Antibody replacements at the surface of TusC

The target was sulfurtransferase complex subunit TusC from Spartinivicinus: MKSLCIVSQQSPYASPRAKEALDAALVAATFDIPTTLVLLGDGVFQAIKTQAGEKIQQKNLGKQLAVLPMYDIEVLYVSEQDLSCRGLKPEQLMDNVQVLPGEQISELIRQQDMVISL

The starting antibody Fv, numbered sequentially along each chain, was: VH: EVQLVESGGGLVQPGGSLRLSCAASGFTLSKYLMNWVRQAPGKGLEWVSYILKGGGSTYYADSVKGRFTISRDNAKNSLYLQMNSLRAEDTAVYYCARLVIPIPLLPELGSESYWGQGTLVTVSS VL: DIVMTQSPLSLPVTPGEPASISCRSSQSLAEFYGYYLLDWYLQKPGQSPQLLIYLASNRASGVPDRFSGSGSGTDFTLKISRVEAEDVGVYYCMQSEELFTFGQGTRLEIK

In silico complex, binder last:
């Protein structure tokens, strides 16, 4: 079975792209395609823990990302550099996130048969 | 025909251990998230644990975390529950179950649930 | 943790009469592609549980149309339009948004 990597690069606040990347990952899971989801650029904001007082749209995306392990997408990979450039720390992220340096992100993506960037 | 058959229940003393088995037929067990659910005599249903498909990560109710271990053997198409440090409150019928998991984007199509007949575990001096 | 609270816990019903069972969650359940992750099960005497309603409102295969589910957010309802003798048992709601949690059960009996 060919593997798929989805690279999600948009803030959850800026456009529907974050939700579209999630939808693509879930569609791939429906067809039993091995799927990896990587958050780069402003996409790293998708991985922040949801908290009381956040907008309903933000809470729903966070809850849907947290459900991904049930569909065998157990880990969200996040760029270390993109976090630090935005003043974010790993402690602020959801439990199912793994922070990787850029070299390891590049190797992870290179190992995939197909890559979709959104 | 999908079937789930539990075995391994019995009488055990507090602090003891017991291993439950669930043999699946009619489907490939490793393709589904699988559950253990228990029911104490005269009481309601309590979710115990699930294991993600393909032998993935495991999740537990707080009441059993650290004492119980769910696992699967894909070659035998079987699910297991290793129960250690058993307590009187663990006395229950234990069910192996495949519960509803929504199909993304078309969740109304994922409508199947299967349960075994259960196996009784009694924890008593 | 999401706690599911059912009412009533005991429901005696005259055959042919309607029945209604309430299930309330301790947290508002979020929509998942237009549906809520809330299922209903029936456990008939001496049997394993069986699925009645999935995603709050969809009848499982083989379930008679006298059973219906509805609700949103924190409040969900199972209705039986005309209770029959075969409907005797314990009804459970279950949420699957955050792990799985069952309600306490509602015992339906013919009076």
């Amino acid at each position: 079975m060919k593997s798929l990597c989805i690279v999600s690069q948009q803030s959850p606040y800026a456009s529907p792209r974050a939700k579209e990347a999630l939808d693509a990952a879930l569609v791939a899971a429906t067809f039993d395609i091995p799927t990896t989801l990587v958050l780069l650029g402003d996409g790293v904001f998708q991985a922040i823990k949801t908290q009381a007082g956040e907008k309903i749209q933000q809470k729903n995306l966070g809850k849907q990302l947290a459900v991904l392990p049930m569909y065998d997408i157990e880990v969200l990979y996040v760029s270390e550099q993109d976090l630090s450039c935005r003043g974010l720390k790993p402690e602020q992220l959801m439990d199912n996130v793994q922070v990787l340096p850029g070299e390891q992100i590049s190797e992870l993506i290179r190992q995939q048969d197909m890559v979709i960037s959104l | 025909e999908v079937q789930l058959v539990e075995s391994g229940g019995g009488l055990v003393q507090p602090g003891g251990s017991l291993r439950l088995s669930c043999a699946a037929s009619g489907f490939t067990l490793s393709k589904y998230l699988m559950n253990w659910v228990r029911q104490a005599p005269g009481k309601g249903l309590e979710w115990v644990s699930y294991i993600l498909k393909g032998g993935g990560s495991t999740y537990y109710a707080d009441s059993v975390k650290g004492r119980f271990t769910i696992s699967r053997d894909n070659a035998k198409n079987s699910l297991y529950l290793q129960m250690n440090s058993l307590r009187a409150e663990d006395t229950a019928v234990y069910y192996c179950a495949r519960l509803v998991i929504p199909i993304p984007l078309l969740p109304e199509l994922g409508s199947e649930s299967y349960w075994g007949q259960g196996t009784l575990v009694t924890v008593s001096s | 943790d999401i706690v599911m609270t059912q009412s009533p816990l005991s429901l005696p019903v005259t055959p042919g009469e309607p029945a209604s069972i309430s299930c309330r969650s301790s947290q508002s359940l979020a929509e998942f592609y237009g549906y809520y992750l809330l299922d209903w099960y029936l456990q008939k005497p001496g049997q394993s549980p069986q699925l009645l309603i999935y995603l709050a409102s969809n009848r499982a295969s083989g379930v008679p149309d006298r059973f219906s589910g509805s609700g949103s957010g924190t409040d969900f309802t199972l209705k039986i339009s005309r209770v029959e003798a075969e409907d005797v048992g314990v009804y459970y709601c279950m949420q699957s948004e955050e792990l799985f949690t069952f309600g306490q059960g509602t015992r339906l009996e013919i009076k």

All structures and binding outcomes here came from a model, and none was measured.

The first variant combined heavy L33F with light Y33F, and predicted affinity fell. Heavy Phe33 rested on target Met70 as leucine had. Light Phe33 stayed against target Asp23 and Leu26 but lacked the hydroxyl that had hydrogen-bonded to Asp23. Heavy CDR3 also lost packing against target Tyr71 and Leu26, so the fall could not be assigned to one contact or replacement.

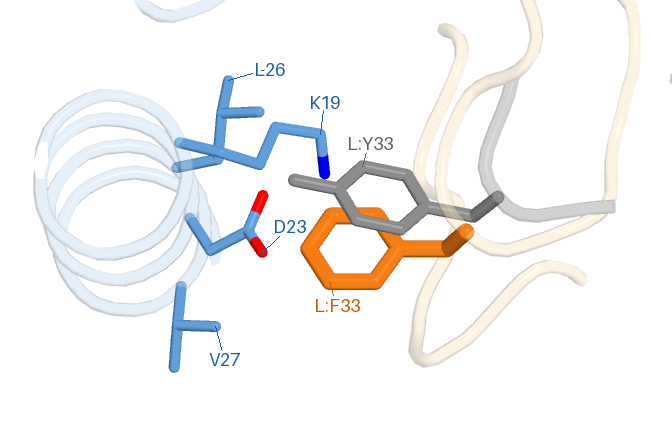
Light Y33F, with the old side chain gray, the new one orange, and target Lys19, Asp23, Leu26 and Val27 blue. Only one of the repeated predictions is pictured each time, with dashes for its possible hydrogen bonds; the text follows the consensus of the predictions, so the two can differ.

Heavy L52N with light S28T raised predicted affinity, and this variant became the parent sequence. In heavy CDR2, Leu52 had lain against target Pro69 and Glu74. Asn52 instead hydrogen-bonded to Glu74 and the Pro69 backbone and packed against target Asp72. An amide plausibly suited this acidic stretch better than a hydrocarbon. Light residue 28 only grazed a target lysine before and after, which pointed toward Asn52 without isolating its effect.

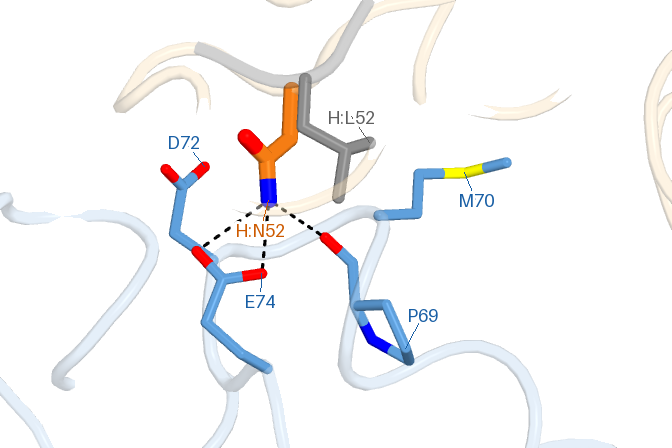
Heavy L52N beside target Pro69, Met70, Asp72 and Glu74.

Pairing heavy L33F with heavy L105R left predicted affinity about level, and neither was kept. Phe33 met target Tyr71 where leucine had met Met70. In CDR3, Leu105 had packed against target Asp23 and Val27, whereas Arg105 merely brushed Asp23, forming no salt bridge despite its opposite charge.

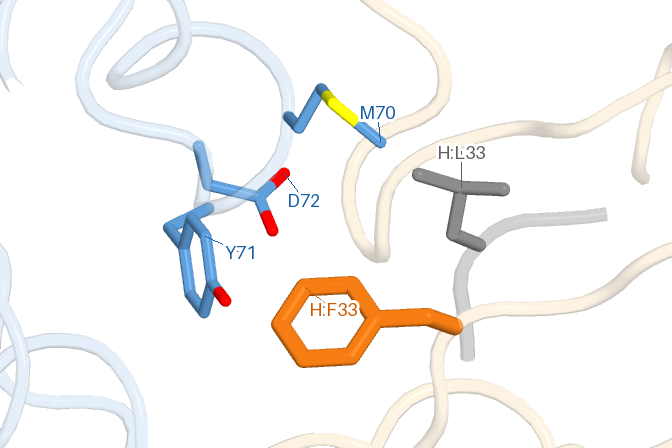
Heavy L33F near target Met70, Tyr71 and Asp72.

A variant carrying heavy P102E and light F100L was less likely to bind, by the model. Heavy Pro102 had made a backbone hydrogen bond to target Tyr71, which glutamate scarcely reached. Light Leu100 lost the phenylalanine's contact with target Met70. Both CDR3 loops thus gave up contacts with adjacent target residues, and this pair could not separate their contributions.

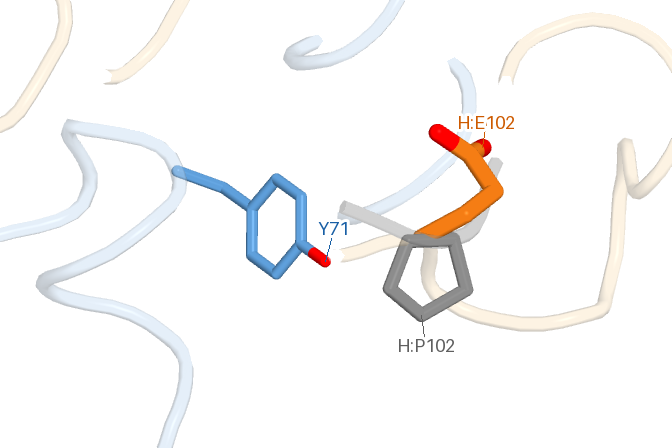
Heavy P102E beside target Tyr71.

With heavy L33I and heavy N52L, predicted affinity dropped. Ile33 preserved the contact with target Met70, but restoring Leu52 exchanged the hydrogen bonds to target Pro69 and Glu74 for simple packing. Neighboring heavy Lys53 and Gly54 lost hydrogen bonds too. This supported a preference for asparagine at position 52, although the isoleucine might have contributed.

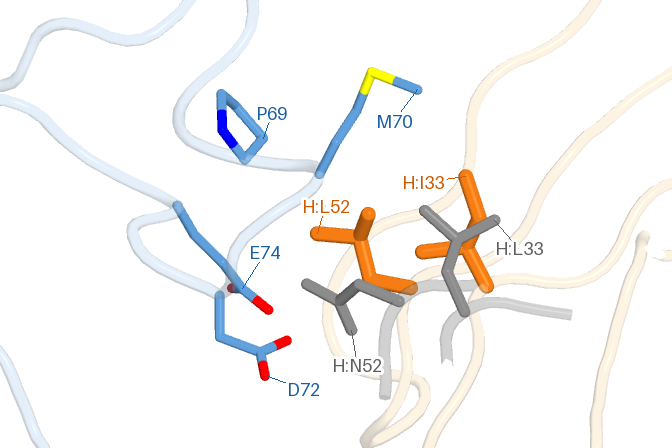
Heavy N52L and L33I with target Pro69, Met70, Asp72 and Glu74.

The single replacement heavy P102S lowered predicted affinity. Serine retained the backbone hydrogen bond to target Tyr71, so that bond alone did not account for proline's value. Farther away, heavy Asn52 lost contacts with target Pro69 and Asp72. Proline restricts backbone rotation, and it may have held CDR3 in a shape that helped seat the other loops.

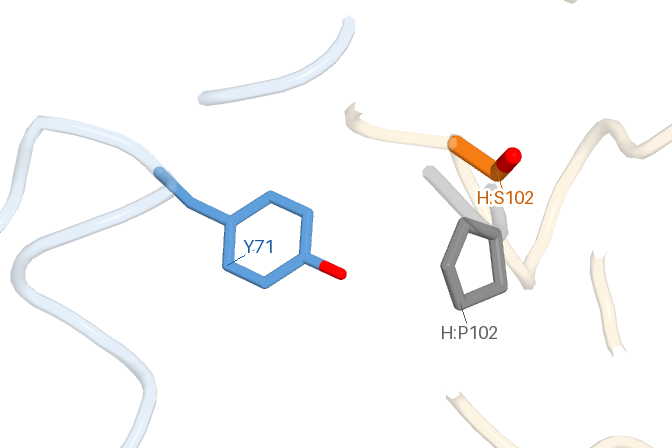
Heavy P102S beside target Tyr71.

Light T28D, in CDR1, was about as likely to bind as the parent sequence, by the model, and was not carried forward. Threonine had only skimmed target Lys59, while aspartate formed a salt bridge with it. Charge pairs at an interface edge compete with water, which might explain why the new contact brought no clear benefit.

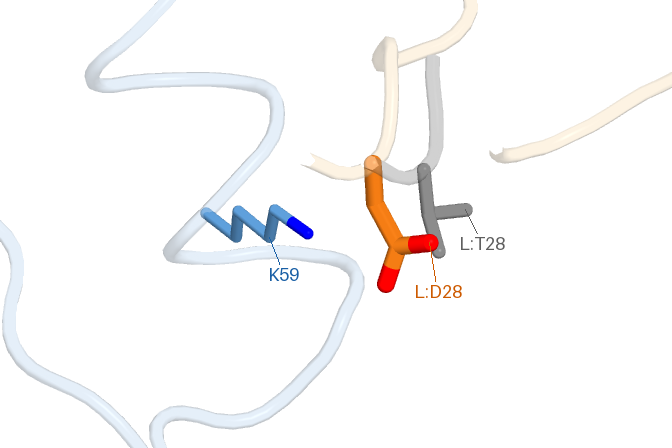
Light T28D beside target Lys59.

Predicted affinity fell with light Y33L. Leucine still touched target Asp23 but had neither the tyrosine's hydrogen bond nor its flat ring, and heavy Pro104 came away from target Tyr71. Because hydroxyl and ring were removed together, this variant did not distinguish their roles.

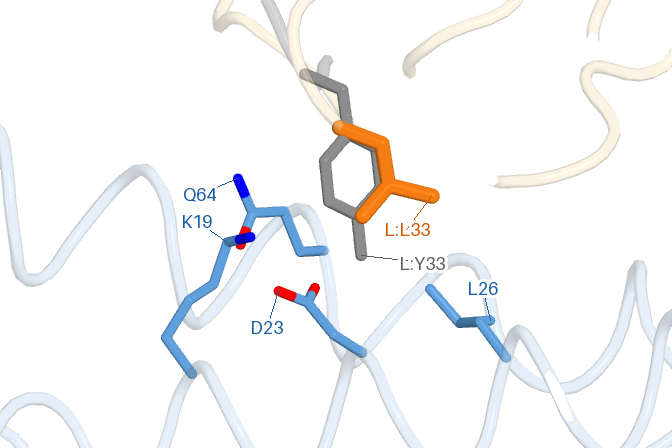
Light Y33L among target Lys19, Asp23, Leu26 and Gln64.

Heavy P102R made the antibody less likely to bind, by the model. The backbone hydrogen bond to target Tyr71 gave way to a marginal contact, and heavy Pro104 lost its packing against target Thr30 and Tyr71. Acidic, small polar and basic residues at position 102 had now all accompanied a fall, suggesting that the loop depended on proline's geometry.

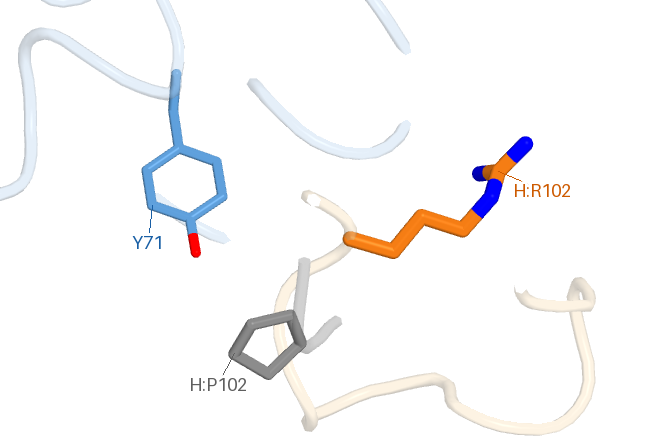
Heavy P102R beside target Tyr71.

Light F100A produced little change in predicted affinity, so the parent sequence stood. Removing the ring removed its contact with target Met70, which appeared dispensable, perhaps because heavy Leu33 and Tyr50 also covered that methionine. By inference, heavy P102E was the likelier cause of the earlier fall when it was paired with light F100L.

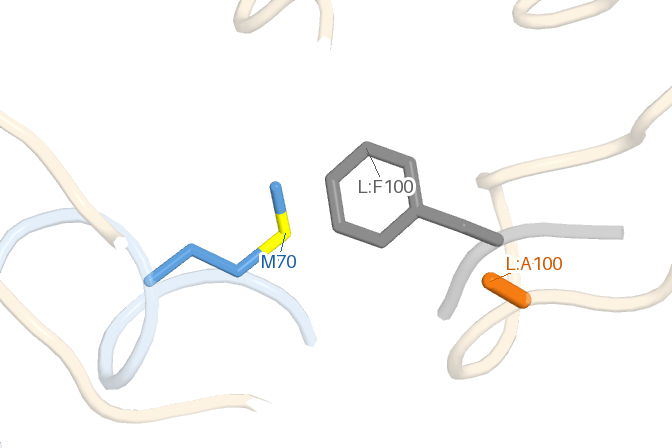
Light F100A near target Met70.

When heavy G55L was combined with light E98D, predicted affinity declined. Heavy Gly55 had lightly touched target Asp72, and leucine found no lasting contact. Light Asp98 kept the negative charge but, being shorter than glutamate, apparently could not maintain the salt bridge to target Lys63. Heavy Asn52 also lost its hydrogen bond to target Glu74. Either a disturbed heavy CDR2 or the missing charge pair could have been responsible.

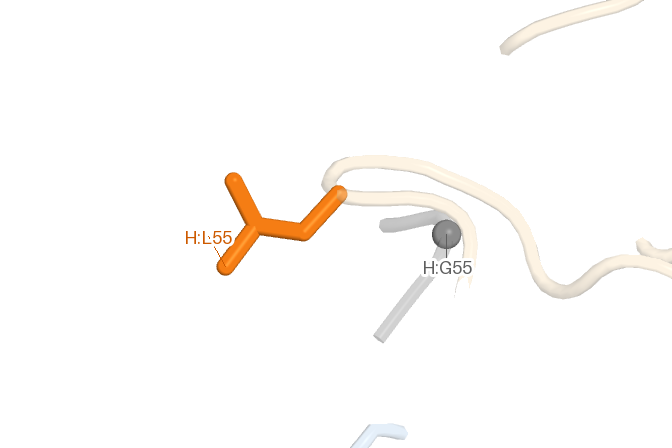
Heavy G55L, with no target residue close enough to be drawn.

Heavy S57V with heavy Y59N left predicted affinity essentially unchanged, and the pair was not retained. Valine traded serine's hydrogen bonds to target Glu74 for packing against Pro69 and Glu74, while Asn59 gave up tyrosine's contact with Pro69. Heavy Asn52 lost its hydrogen bonds as well. The new packing may have compensated, but those bonds were evidently not indispensable in every setting.

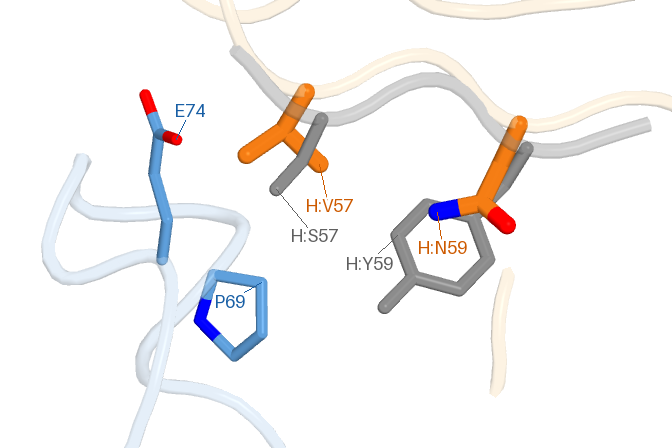
Heavy S57V and Y59N near target Pro69 and Glu74.

The heavy I101S variant was less likely to bind, by the model. Isoleucine had rested against target Tyr71, whereas the small, polar serine made no stable target contact. Heavy Pro104 also lost touch with target Leu26 and Thr30. Nonpolar bulk at position 101 therefore seemed to help anchor CDR3 against the target's helices.

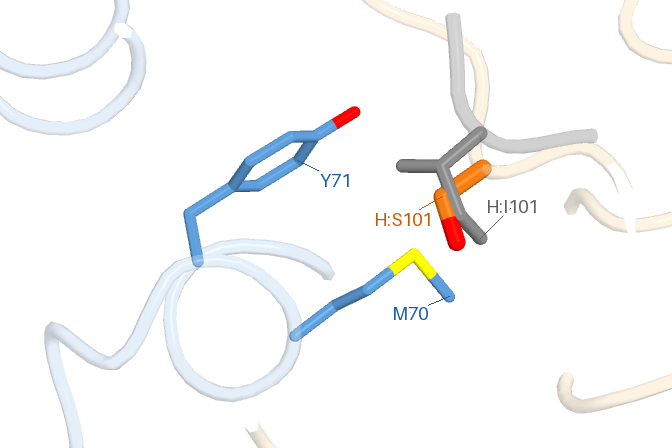
Heavy I101S beside target Met70 and Tyr71.

Predicted affinity held roughly steady with light Y33F alone, and the parent sequence kept its tyrosine. Phenylalanine lost the hydrogen bond to target Asp23 and settled against Leu26. Set beside the fall with leucine, this suggested that the aromatic ring mattered more than the hydroxyl. It also argued against blaming the first variant's fall on that hydrogen bond alone, although the parent sequence had since changed.

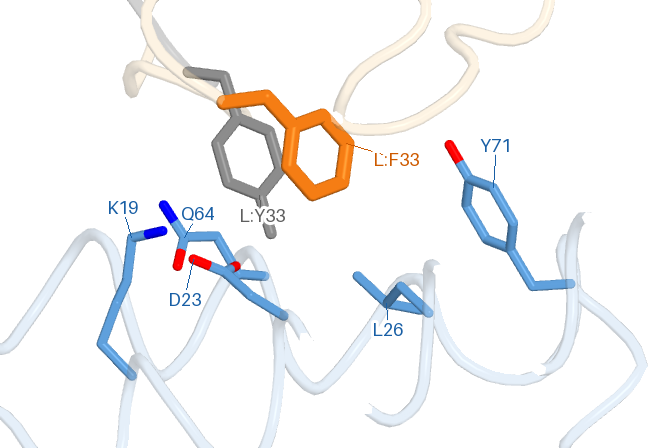
Light Y33F among target Lys19, Asp23, Leu26, Gln64 and Tyr71.

Light E98K reversed a charge in CDR3, and predicted affinity went down. Glutamate's salt bridge to target Lys63 disappeared, and lysine found no steady partner. Light Phe100 also left target Met70, but that loss had been tolerated before. The more plausible cost was exchanging an attraction to Lys63 for a like charge nearby.

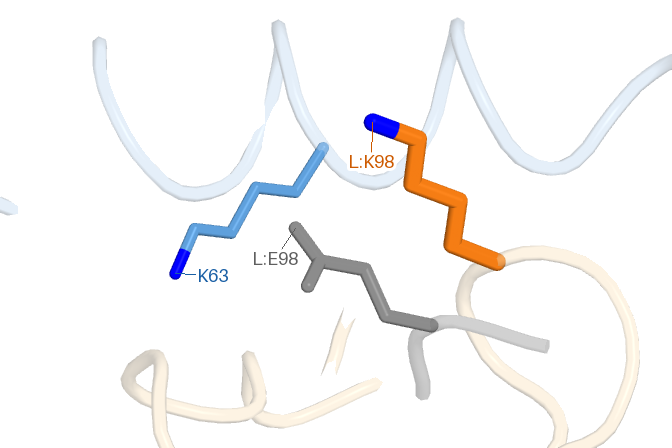
Light E98K near target Lys63.

With heavy I101L, predicted affinity rose, and the replacement was kept. Isoleucine had contacted only target Tyr71 in the parent sequence, while leucine reached both Met70 and Tyr71. These side chains have the same size and similar hydrophobicity but branch at different carbons, so the gain probably reflected a closer fit in shape.

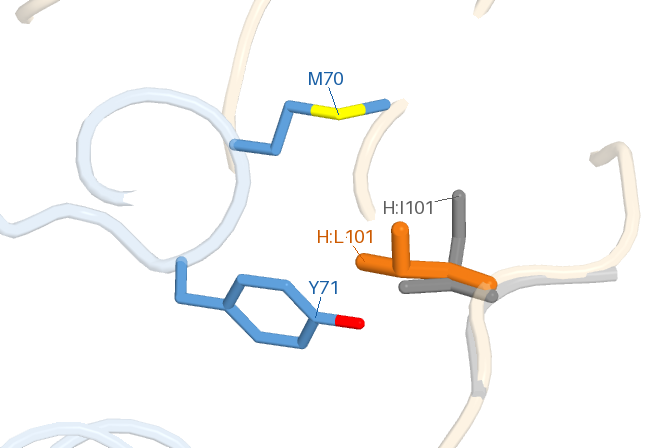
Heavy I101L beside target Met70 and Tyr71.

The best design overall carried heavy L52N, heavy I101L and light S28T. It was far more likely to bind than the starting antibody, by the model, and its interface was predicted with confidence. Its sequence was: VH: EVQLVESGGGLVQPGGSLRLSCAASGFTLSKYLMNWVRQAPGKGLEWVSYINKGGGSTYYADSVKGRFTISRDNAKNSLYLQMNSLRAEDTAVYYCARLVLPIPLLPELGSESYWGQGTLVTVSS VL: DIVMTQSPLSLPVTPGEPASISCRSSQTLAEFYGYYLLDWYLQKPGQSPQLLIYLASNRASGVPDRFSGSGSGTDFTLKISRVEAEDVGVYYCMQSEELFTFGQGTRLEIK

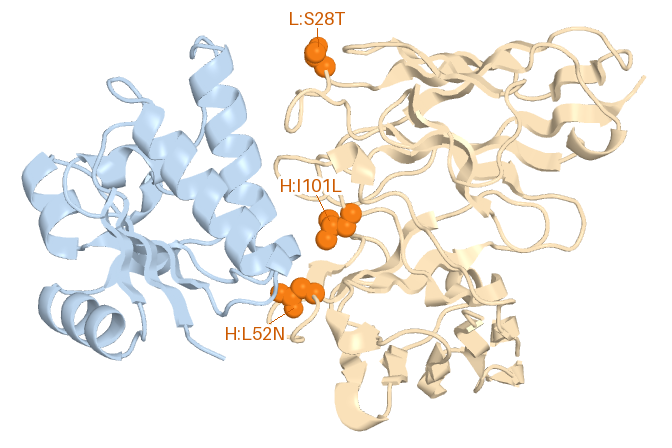
The whole final complex, with the target pale blue, the antibody pale orange, and side chains that differ from the start as orange spheres.

Against this target, the predictions favored nonpolar packing around Met70 and Tyr71, flanked by polar contacts. Heavy CDR3 did best with leucine at 101 and proline at 102, while its Pro104 and Leu105 extended the packing over target Leu26, Val27 and Thr30. Heavy Leu33 and Tyr50 also lay against Met70. Along the target's acidic loops, the favored designs had heavy Asn52 hydrogen-bonding to Glu74 and heavy Lys53 pairing with Asp32, though neither position was tested alone. In the light chain, the predictions favored an aromatic residue at 33 and glutamates near target Lys63. Light Glu97 made that salt bridge in the final model, and both variants that altered light Glu98 had lower predicted affinity.

The predictions argued against replacing heavy Pro102, putting a small polar residue at heavy 101, exchanging the ring at light 33 for leucine, or placing a positive charge at light 98. Light positions 28 and 100 appeared more tolerant, since adding a salt bridge at the former or removing a ring from the latter scarcely moved predicted affinity.